The target is a DUF2797 domain-containing protein from Bacillales, possibly just one domain of it: MLQCPNCRGKDIGKIGSQQYYCWNCFIELSISDNNELAVHQIEADGSLSSLNDLFTDDERRIQW

The starting antibody Fv, with its heavy and light chains each numbered sequentially: VH: EVQLVQSGAEVKKPGSSVKVSCKASGGTSLTYFISWVRQAPGQGLEWMGGIATYIGTPNYAQKFQGRVTITADESTSTAYMELSSLRSEDTAVYYCARWSLLNHDEPPSWGQGTLVTVSS VL: NFMLTQPHSVSESPGKTVTISCTRSSGSIGDYHVYWYQQRPGSAPTTVIYRNNQRPSGVPDRFSGSIDSSSNSASLTISGLKTEDEADYYCQSSDSHNDIFVFGGGTKLTVL

The two are predicted to dock like this:
């Protein structure tokens, strides 16, 4: 069960293949090959800006 | 305000395909999630799949995996749903519905629906 | 998979209050936003409640939504019933396990 690295909530919708969205924090979460969530801010033009530097490796680690 | 306008009704033969369009206009953001939902006569709403425009690949409900293709054309603000290998039980009204990914005070909005009739 | 269970039908007199339930079979109802849609015969659904308890502009304040964690359910409450409220009502929620969205089976509201 995925949890948001920012709010720890479970209201996470799937928006694409291995791409998710936290409906509480309004951020995009991507699953990477190294069992980590990449965190992004969605821009108005649809581009993604990384927020990974705001989180520790443990906060972004996927707990299956 | 956001308006979703869908393509017109279609009559199809079994075994063929149908492609329904959903054009979004208005609103404050072009970045959104589009769902496709169908409703057979006298039945409830059934989610088929969706796509986050600009940023994602489509997701499909397991029931429709392999028969449905969902795409988006960001330059025209239009999403498409194509359902292949049509059967008589695919006769339904097909709706698109939209959630904003940037403006969470915007409620989901619905298209007017597209009737697809599959008859032999 | 989870399901959202609604009563098949409810009825009540004009001016009275009705509550339509939406019970989640697995996972916590409070972990995911609930949406409510009204569908009149021959028409597309329209949103009457979003994000559990928010009303879109133009939806009368006699429509309200709530969450009850103890029964693992959401409720749509319509007070001061009017004949124009006669419609089918669907709840919708999500989780990432199998499907992004799941709809309840729908409730036919009759205003007698």

All structures and effects on binding here are computed estimates, untested by experiment.

Is complex formation favoured or disfavoured by heavy Leu101→Val + light Ile100→Glu?

Prediction: Disfavoured, so the starting design remains the baseline. Heavy Leu101 lies against target Tyr21, Trp23 and Ile42, its backbone hydrogen-bonded to that tyrosine, while light Ile100 touches target Lys14. The variant cannot be placed reliably on the target, so contacts cannot tell us which replacement is costly.

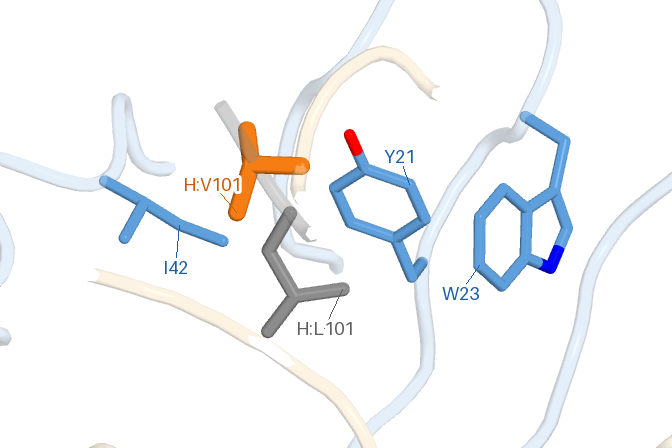
Heavy Leu101→Val laid onto the earlier pose, with the old side chain gray, the new one orange, and target Tyr21, Trp23 and Ile42 blue. Throughout, dashed lines are the polar contacts of just the one model drawn; the text goes by what most predictions agree on, which may be fewer bonds.

What verdict would you give heavy Tyr54→His + heavy Leu102→Thr?

Prediction: Very favourable; modelled binding rises sharply, and this becomes the baseline. Heavy Tyr54 touches only target Gly46, whereas histidine also meets target Ile42 and hydrogen-bonds to target Glu28. Heavy Leu102 spans target Ile42, Glu43 and Ala44; threonine keeps just the first. A compact donor plausibly suits the glutamate's carboxylate, though either replacement could supply the gain.

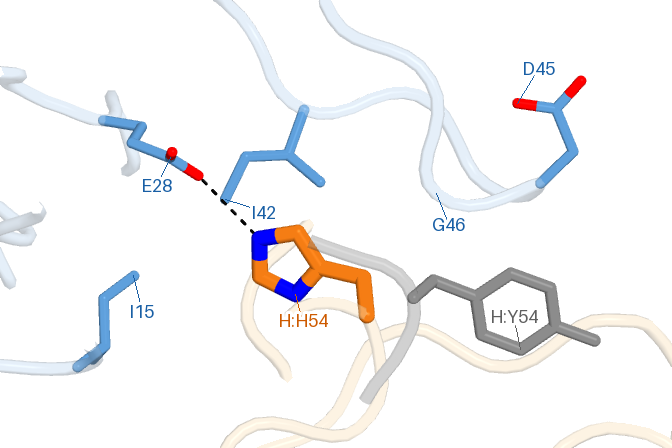
Heavy Tyr54→His with target Glu28, Ile42 and Gly46.

Is the heavy Thr102→Arg variant a weaker or stronger partner?

Prediction: Weaker, it appears, so threonine stays. Arginine keeps the contact with target Ile42, bonds to its backbone and reaches target Glu43 and Ala44. Light Arg51 also gains a bond to the backbone of target Trp23. These additions do not explain the loss; perhaps confining a long, charged side chain costs more than they repay.

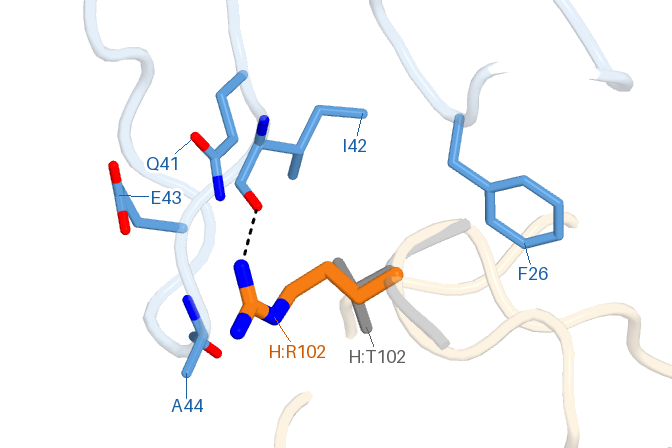
Heavy Thr102→Arg with target Ile42, Glu43 and Ala44.

Does heavy His54→Tyr + heavy Leu101→Val + heavy His104→Pro + light His33→Leu improve on the baseline?

Prediction: No, a large step backward. Heavy Val101 and Pro104 retain their predecessors' partners, including target Tyr21 and Phe26 respectively. However, heavy position 54 loses its hydrogen bond to target Glu28, and light position 33 its bond to target Asn24. New contacts with target Trp23 seem not to compensate, although this trial isolates no single cause.

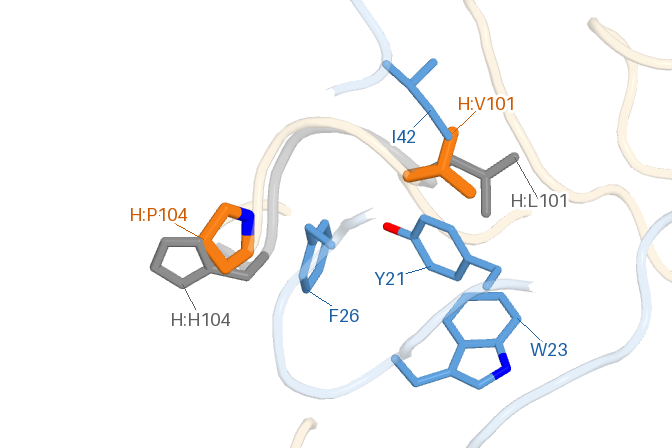
Heavy Leu101→Val + heavy His104→Pro with target Tyr21, Trp23, Phe26 and Ile42.

Does light Asp99→Glu favour or disfavour complex formation?

Prediction: Neither, and the baseline stands. Both acids rest against target Lys14, but only aspartate hydrogen-bonds to its backbone. That bond seems dispensable, at least while a negative charge stays near the lysine.

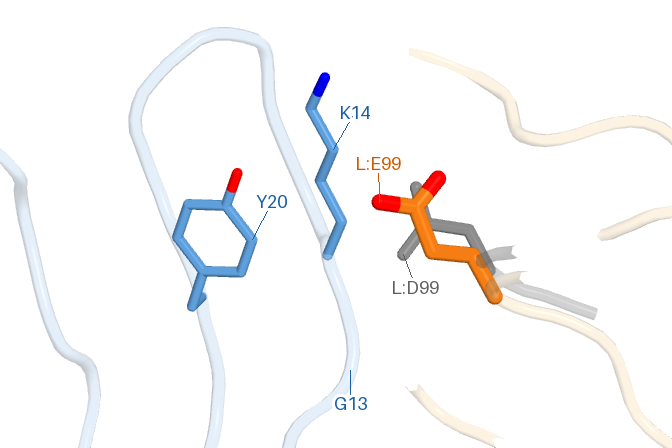
Light Asp99→Glu with target Gly13, Lys14 and Tyr20.

How would you judge heavy Thr31→Gln + heavy His54→Met?

Prediction: Unfavourable; expected binding goes down. Glutamine keeps threonine's contact with target Ile42, adds target Gly46 and bonds to the backbone of target Ala44. Methionine, however, holds none of histidine's contacts and cannot donate a hydrogen bond to target Glu28, making it the likelier source of the loss.

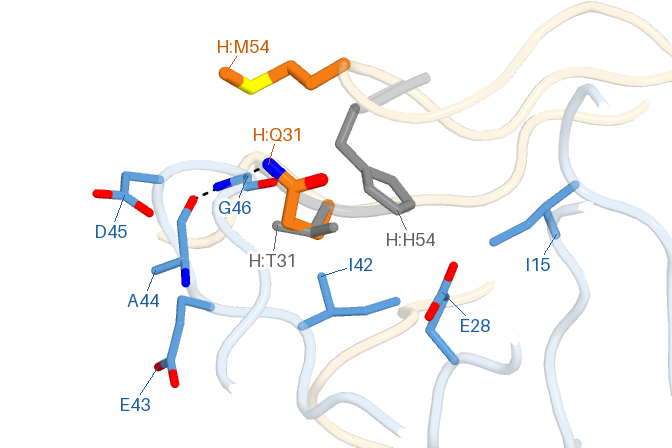
Heavy Thr31→Gln + heavy His54→Met with target Glu28, Ile42, Ala44 and Gly46.

Does heavy Trp99→Tyr make a weaker or stronger partner?

Prediction: Weaker, so tryptophan stays. Both residues lie against target Trp23. Tryptophan's broader double ring may cover it more fully, a reminder that aromatic side chains can share a partner without being interchangeable.

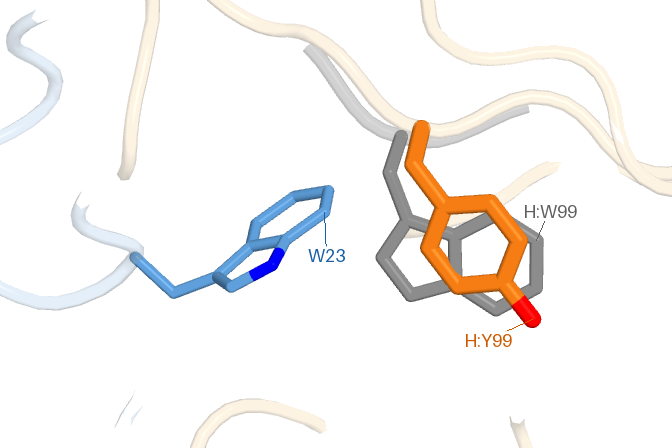
Heavy Trp99→Tyr with target Trp23.

Would you expect heavy Ser29→Phe to improve on the baseline?

Prediction: Yes, an improvement, and it is carried forward. Neither residue makes lasting contact with the target. Nearby, heavy Thr28 gains contact with target Asp45 while heavy Thr31 leaves target Ile42, suggesting an indirect effect through the shape of the loop.

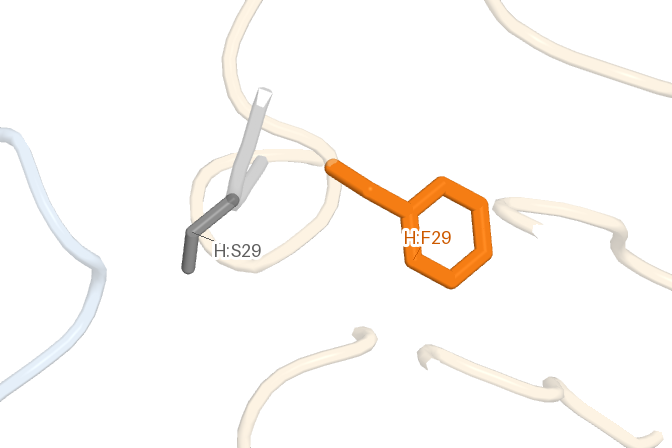
Heavy Ser29→Phe, with the old binder laid onto the new pose and no target residue close enough to draw.

Is complex formation favoured or disfavoured by heavy Thr31→Phe + heavy Trp99→Val + heavy Thr102→Trp + light Asp31→Glu?

Prediction: Strongly disfavoured. Both new aromatics reach target Ile42, which heavy Leu101 no longer touches. Valine offers target Trp23 less surface than tryptophan does, and light Glu31 loses aspartate's salt bridge to target Lys10. Crowding, thinner packing and the lost charge pair may all contribute.

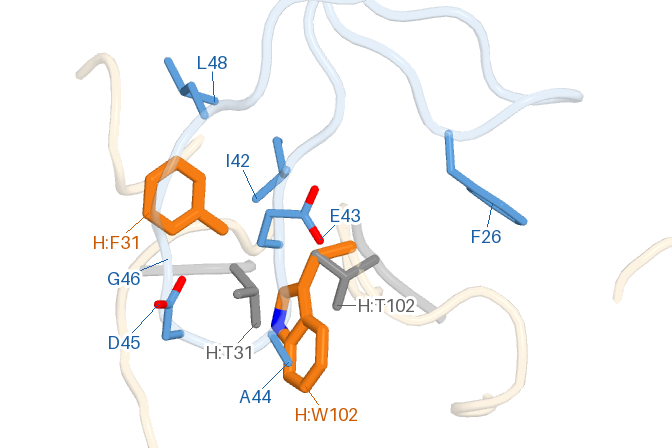
Heavy Thr102→Trp + heavy Thr31→Phe with target Ile42, Ala44 and Gly46.

What is your verdict on light Asp31→Asn?

Prediction: Unfavourable; computed binding falls. Asparagine still touches target Lys10 and adds a backbone-to-backbone bond with target Asp11, but a neutral amide cannot keep the salt bridge to the lysine. Since size hardly changes, the charge probably matters.

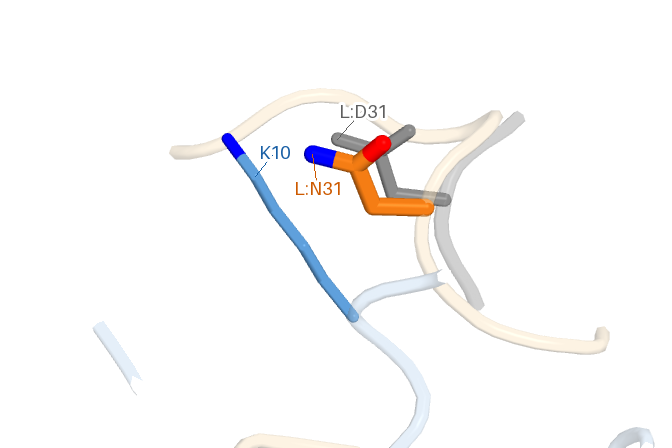
Light Asp31→Asn with target Lys10.

Is the light Ser96→Asn variant a weaker or stronger partner?

Prediction: Apparently neither, so the baseline is unchanged. Serine touches target Ile12; asparagine instead meets target Met1 and bonds to the backbones of target Leu2 and Lys10. Such hydrogen bonds may gain little because they replace bonds to water.

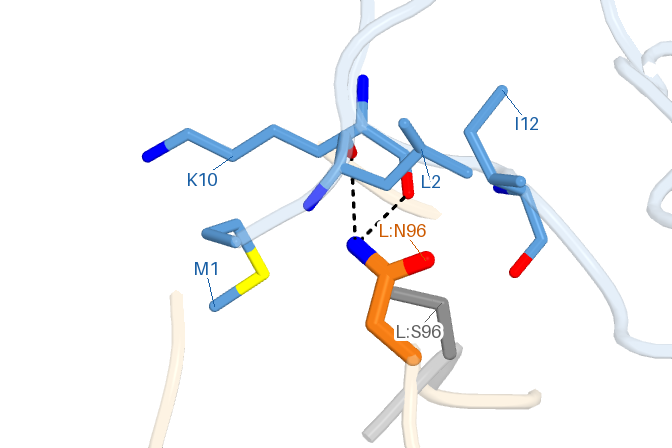
Light Ser96→Asn with target Met1, Leu2, Lys10 and Ile12.

Is heavy Leu30→Ile + heavy Thr31→Asn + heavy Ile55→Leu + light Ser96→Arg an improvement on the baseline?

Prediction: No, a major setback. In the baseline, heavy Leu30 grazes target Asp45 and Gly46, heavy Thr31 meets target Ala44, heavy Ile55 covers target Ile15 and Gln19, and light Ser96 touches target Ile12. No dependable bound arrangement emerges for the variant, leaving the cause unresolved.

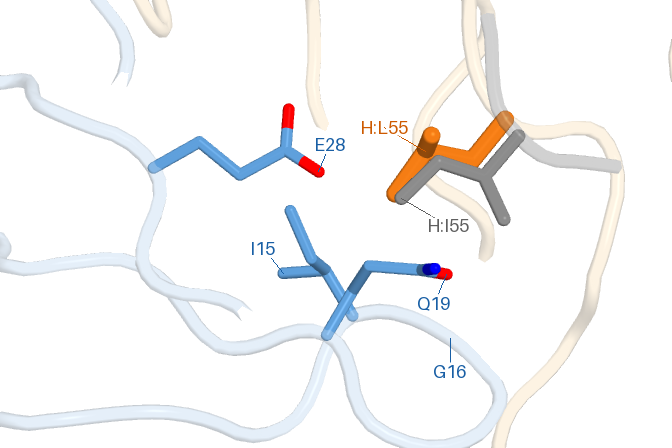
Heavy Ile55→Leu with target Ile15, Gly16, Gln19 and Glu28.

Does heavy Ile55→Tyr + light Ser96→Glu favour or disfavour the complex?

Prediction: It greatly disfavours it. Tyrosine retains isoleucine's contacts with target Ile15 and Gln19 and adds a hydrogen bond to target Glu28. Light Glu96 leaves target Ile12 and only brushes target Met1, with which light His97 loses contact. Either the ring's bulk or a poorly accommodated charge could outweigh the new bond.

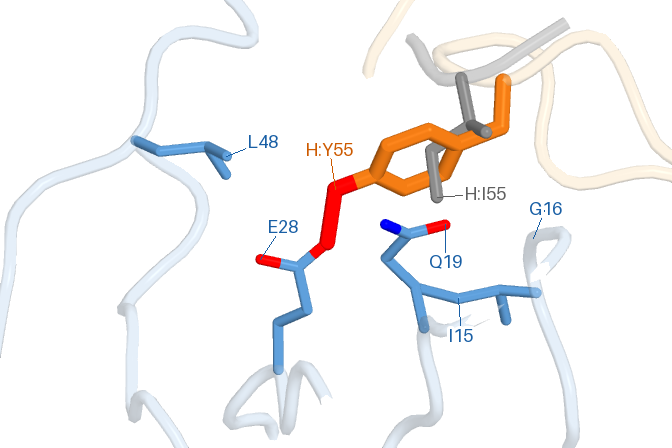
Heavy Ile55→Tyr with target Ile15, Gln19 and Glu28.

What verdict would you give heavy Leu101→Trp + heavy Thr102→Trp?

Prediction: Very unfavourable; modelled binding drops steeply. Both positions keep their partners, with heavy Trp101 adding target Ile15 and heavy Trp102 adding target Glu43 and Ala44. Yet heavy Phe33 loses target Ile15, and heavy Thr31 loses target Ala44. The large rings seem to gain ground by displacing their own neighbours.

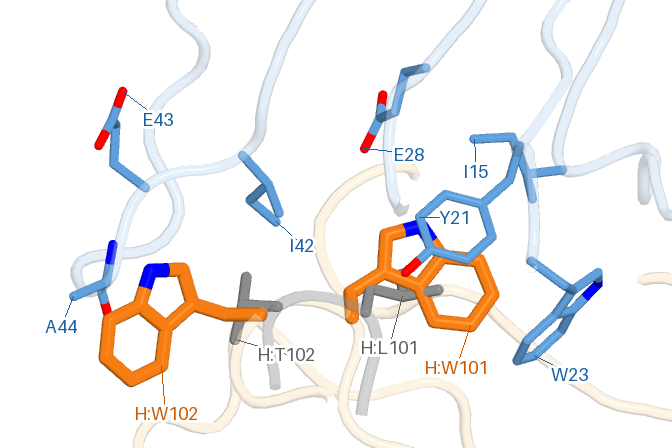
Heavy Leu101→Trp + heavy Thr102→Trp with target Ile15, Tyr21, Trp23, Ile42 and Ala44.

Does heavy Asn103→Phe + light His33→Asn give a weaker or stronger partner?

Prediction: Neither, it appears, and the pair is not kept. Heavy position 103 only skims the target with either side chain. Light Asn33 preserves histidine's hydrogen bonds to target Asp11 and Asn24, suggesting that polar bonding matters more here than the ring.

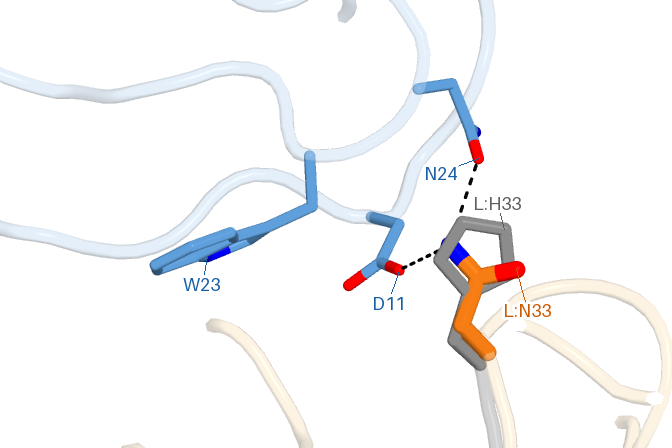
Light His33→Asn with target Asp11, Trp23 and Asn24.

Would heavy Thr31→Tyr + heavy Thr57→Phe + light Tyr32→Glu + light Asp99→Val improve on the baseline?

Prediction: No, it falls far behind. The original residues touch target Ala44, Gly16, Asp11 and Lys14, respectively. Putting an acid near the aspartate and removing one near the lysine could be costly, but the variant's placement is too uncertain to show this.

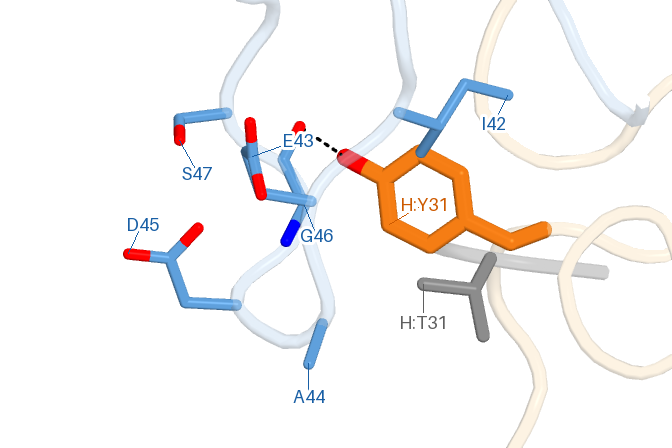
Heavy Thr31→Tyr with target Ile42, Ala44 and Gly46.

Is complex formation favoured or disfavoured by heavy Ile55→Val + heavy Leu101→Gly + light His33→Ile + light Ser94→Gln?

Prediction: Strongly disfavoured. Heavy Val55 keeps target Ile15 but loses target Gln19, glycine gives up leucine's hold on target Tyr21, Trp23 and Ile42, and light Ile33 lacks the hydrogen bonds to target Asp11 and Asn24. Light Gln94 does reach target Trp23, but the binder shifts, plausibly because several anchors go at once.

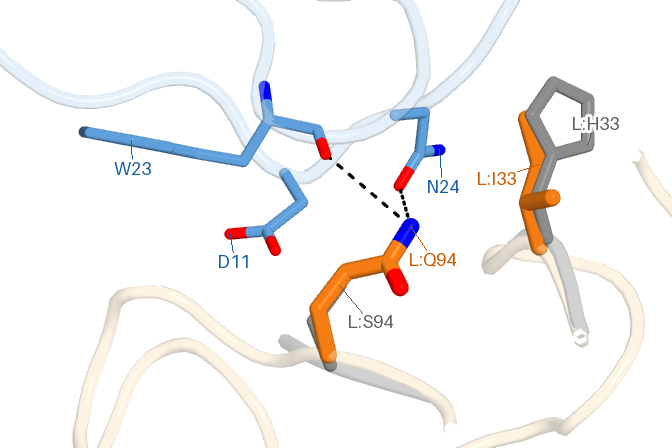
Light His33→Ile + light Ser94→Gln with target Asp11, Trp23 and Asn24, the old binder laid onto the new pose.

How would you judge heavy Thr53→Pro + light Ser96→Thr + light His97→Asp + light Ile100→Glu?

Prediction: Favourable; expected binding goes up, and all four are kept. Heavy position 53 and light position 100 have no persistent target contact before or after, while light positions 96 and 97 loosen their contacts with target Ile12 and Met1. Heavy Thr57 trades contact with target Gly16 for a bond to the backbone of target Ser17, and heavy Asn59 loses its bond to target Lys14. Proline may reshape that heavy loop, but the contacts do not settle where the gain comes from.

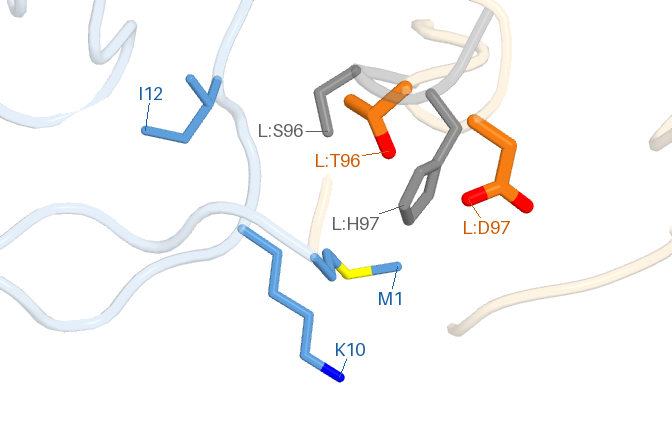
Light Ser96→Thr + light His97→Asp with target Met1, Lys10 and Ile12.

The best design overall, predicted to bind far better than the start and with a confidently modelled interface, carries heavy Ser29→Phe + Thr53→Pro + Tyr54→His + Leu102→Thr and light Ser96→Thr + His97→Asp + Ile100→Glu.

Its sequence: VH: EVQLVQSGAEVKKPGSSVKVSCKASGGTFLTYFISWVRQAPGQGLEWMGGIAPHIGTPNYAQKFQGRVTITADESTSTAYMELSSLRSEDTAVYYCARWSLTNHDEPPSWGQGTLVTVSS VL: NFMLTQPHSVSESPGKTVTISCTRSSGSIGDYHVYWYQQRPGSAPTTVIYRNNQRPSGVPDRFSGSIDSSSNSASLTISGLKTEDEADYYCQSSDTDNDEFVFGGGTKLTVL

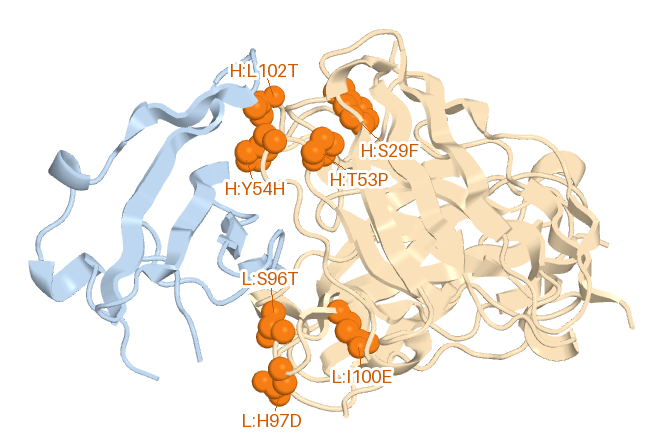
The whole final complex, with the target pale blue, the binder pale orange and side chains that differ from the start as orange spheres.

What, then, does this target want from a binder? The predictions favour fitted hydrophobic packing: tryptophan at heavy 99 against target Trp23, leucine at heavy 101 across target Tyr21, Trp23 and Ile42, and heavy Phe33 and Ile55 over target Ile15. Compact threonine at heavy 102 completes the cover of target Ile42. Of these, only heavy 99 and 102 are supported by single replacements.

Around that packing, they favour aspartate at light 31 for target Lys10, probably histidine at heavy 54 for target Glu28, and a polar side chain such as histidine or asparagine at light 33 for target Asp11 and Asn24. Either acid serves at light 99, and phenylalanine at heavy 29 appears to help indirectly.

They argue against shrinking heavy 99, neutralising light 31 or putting arginine at heavy 102. With less certainty, because the replacements come in groups, they also discourage much larger or smaller residues at heavy 101 and nonpolar ones at light 33. Extra contacts alone do not promise better predicted binding, especially when they displace existing ones.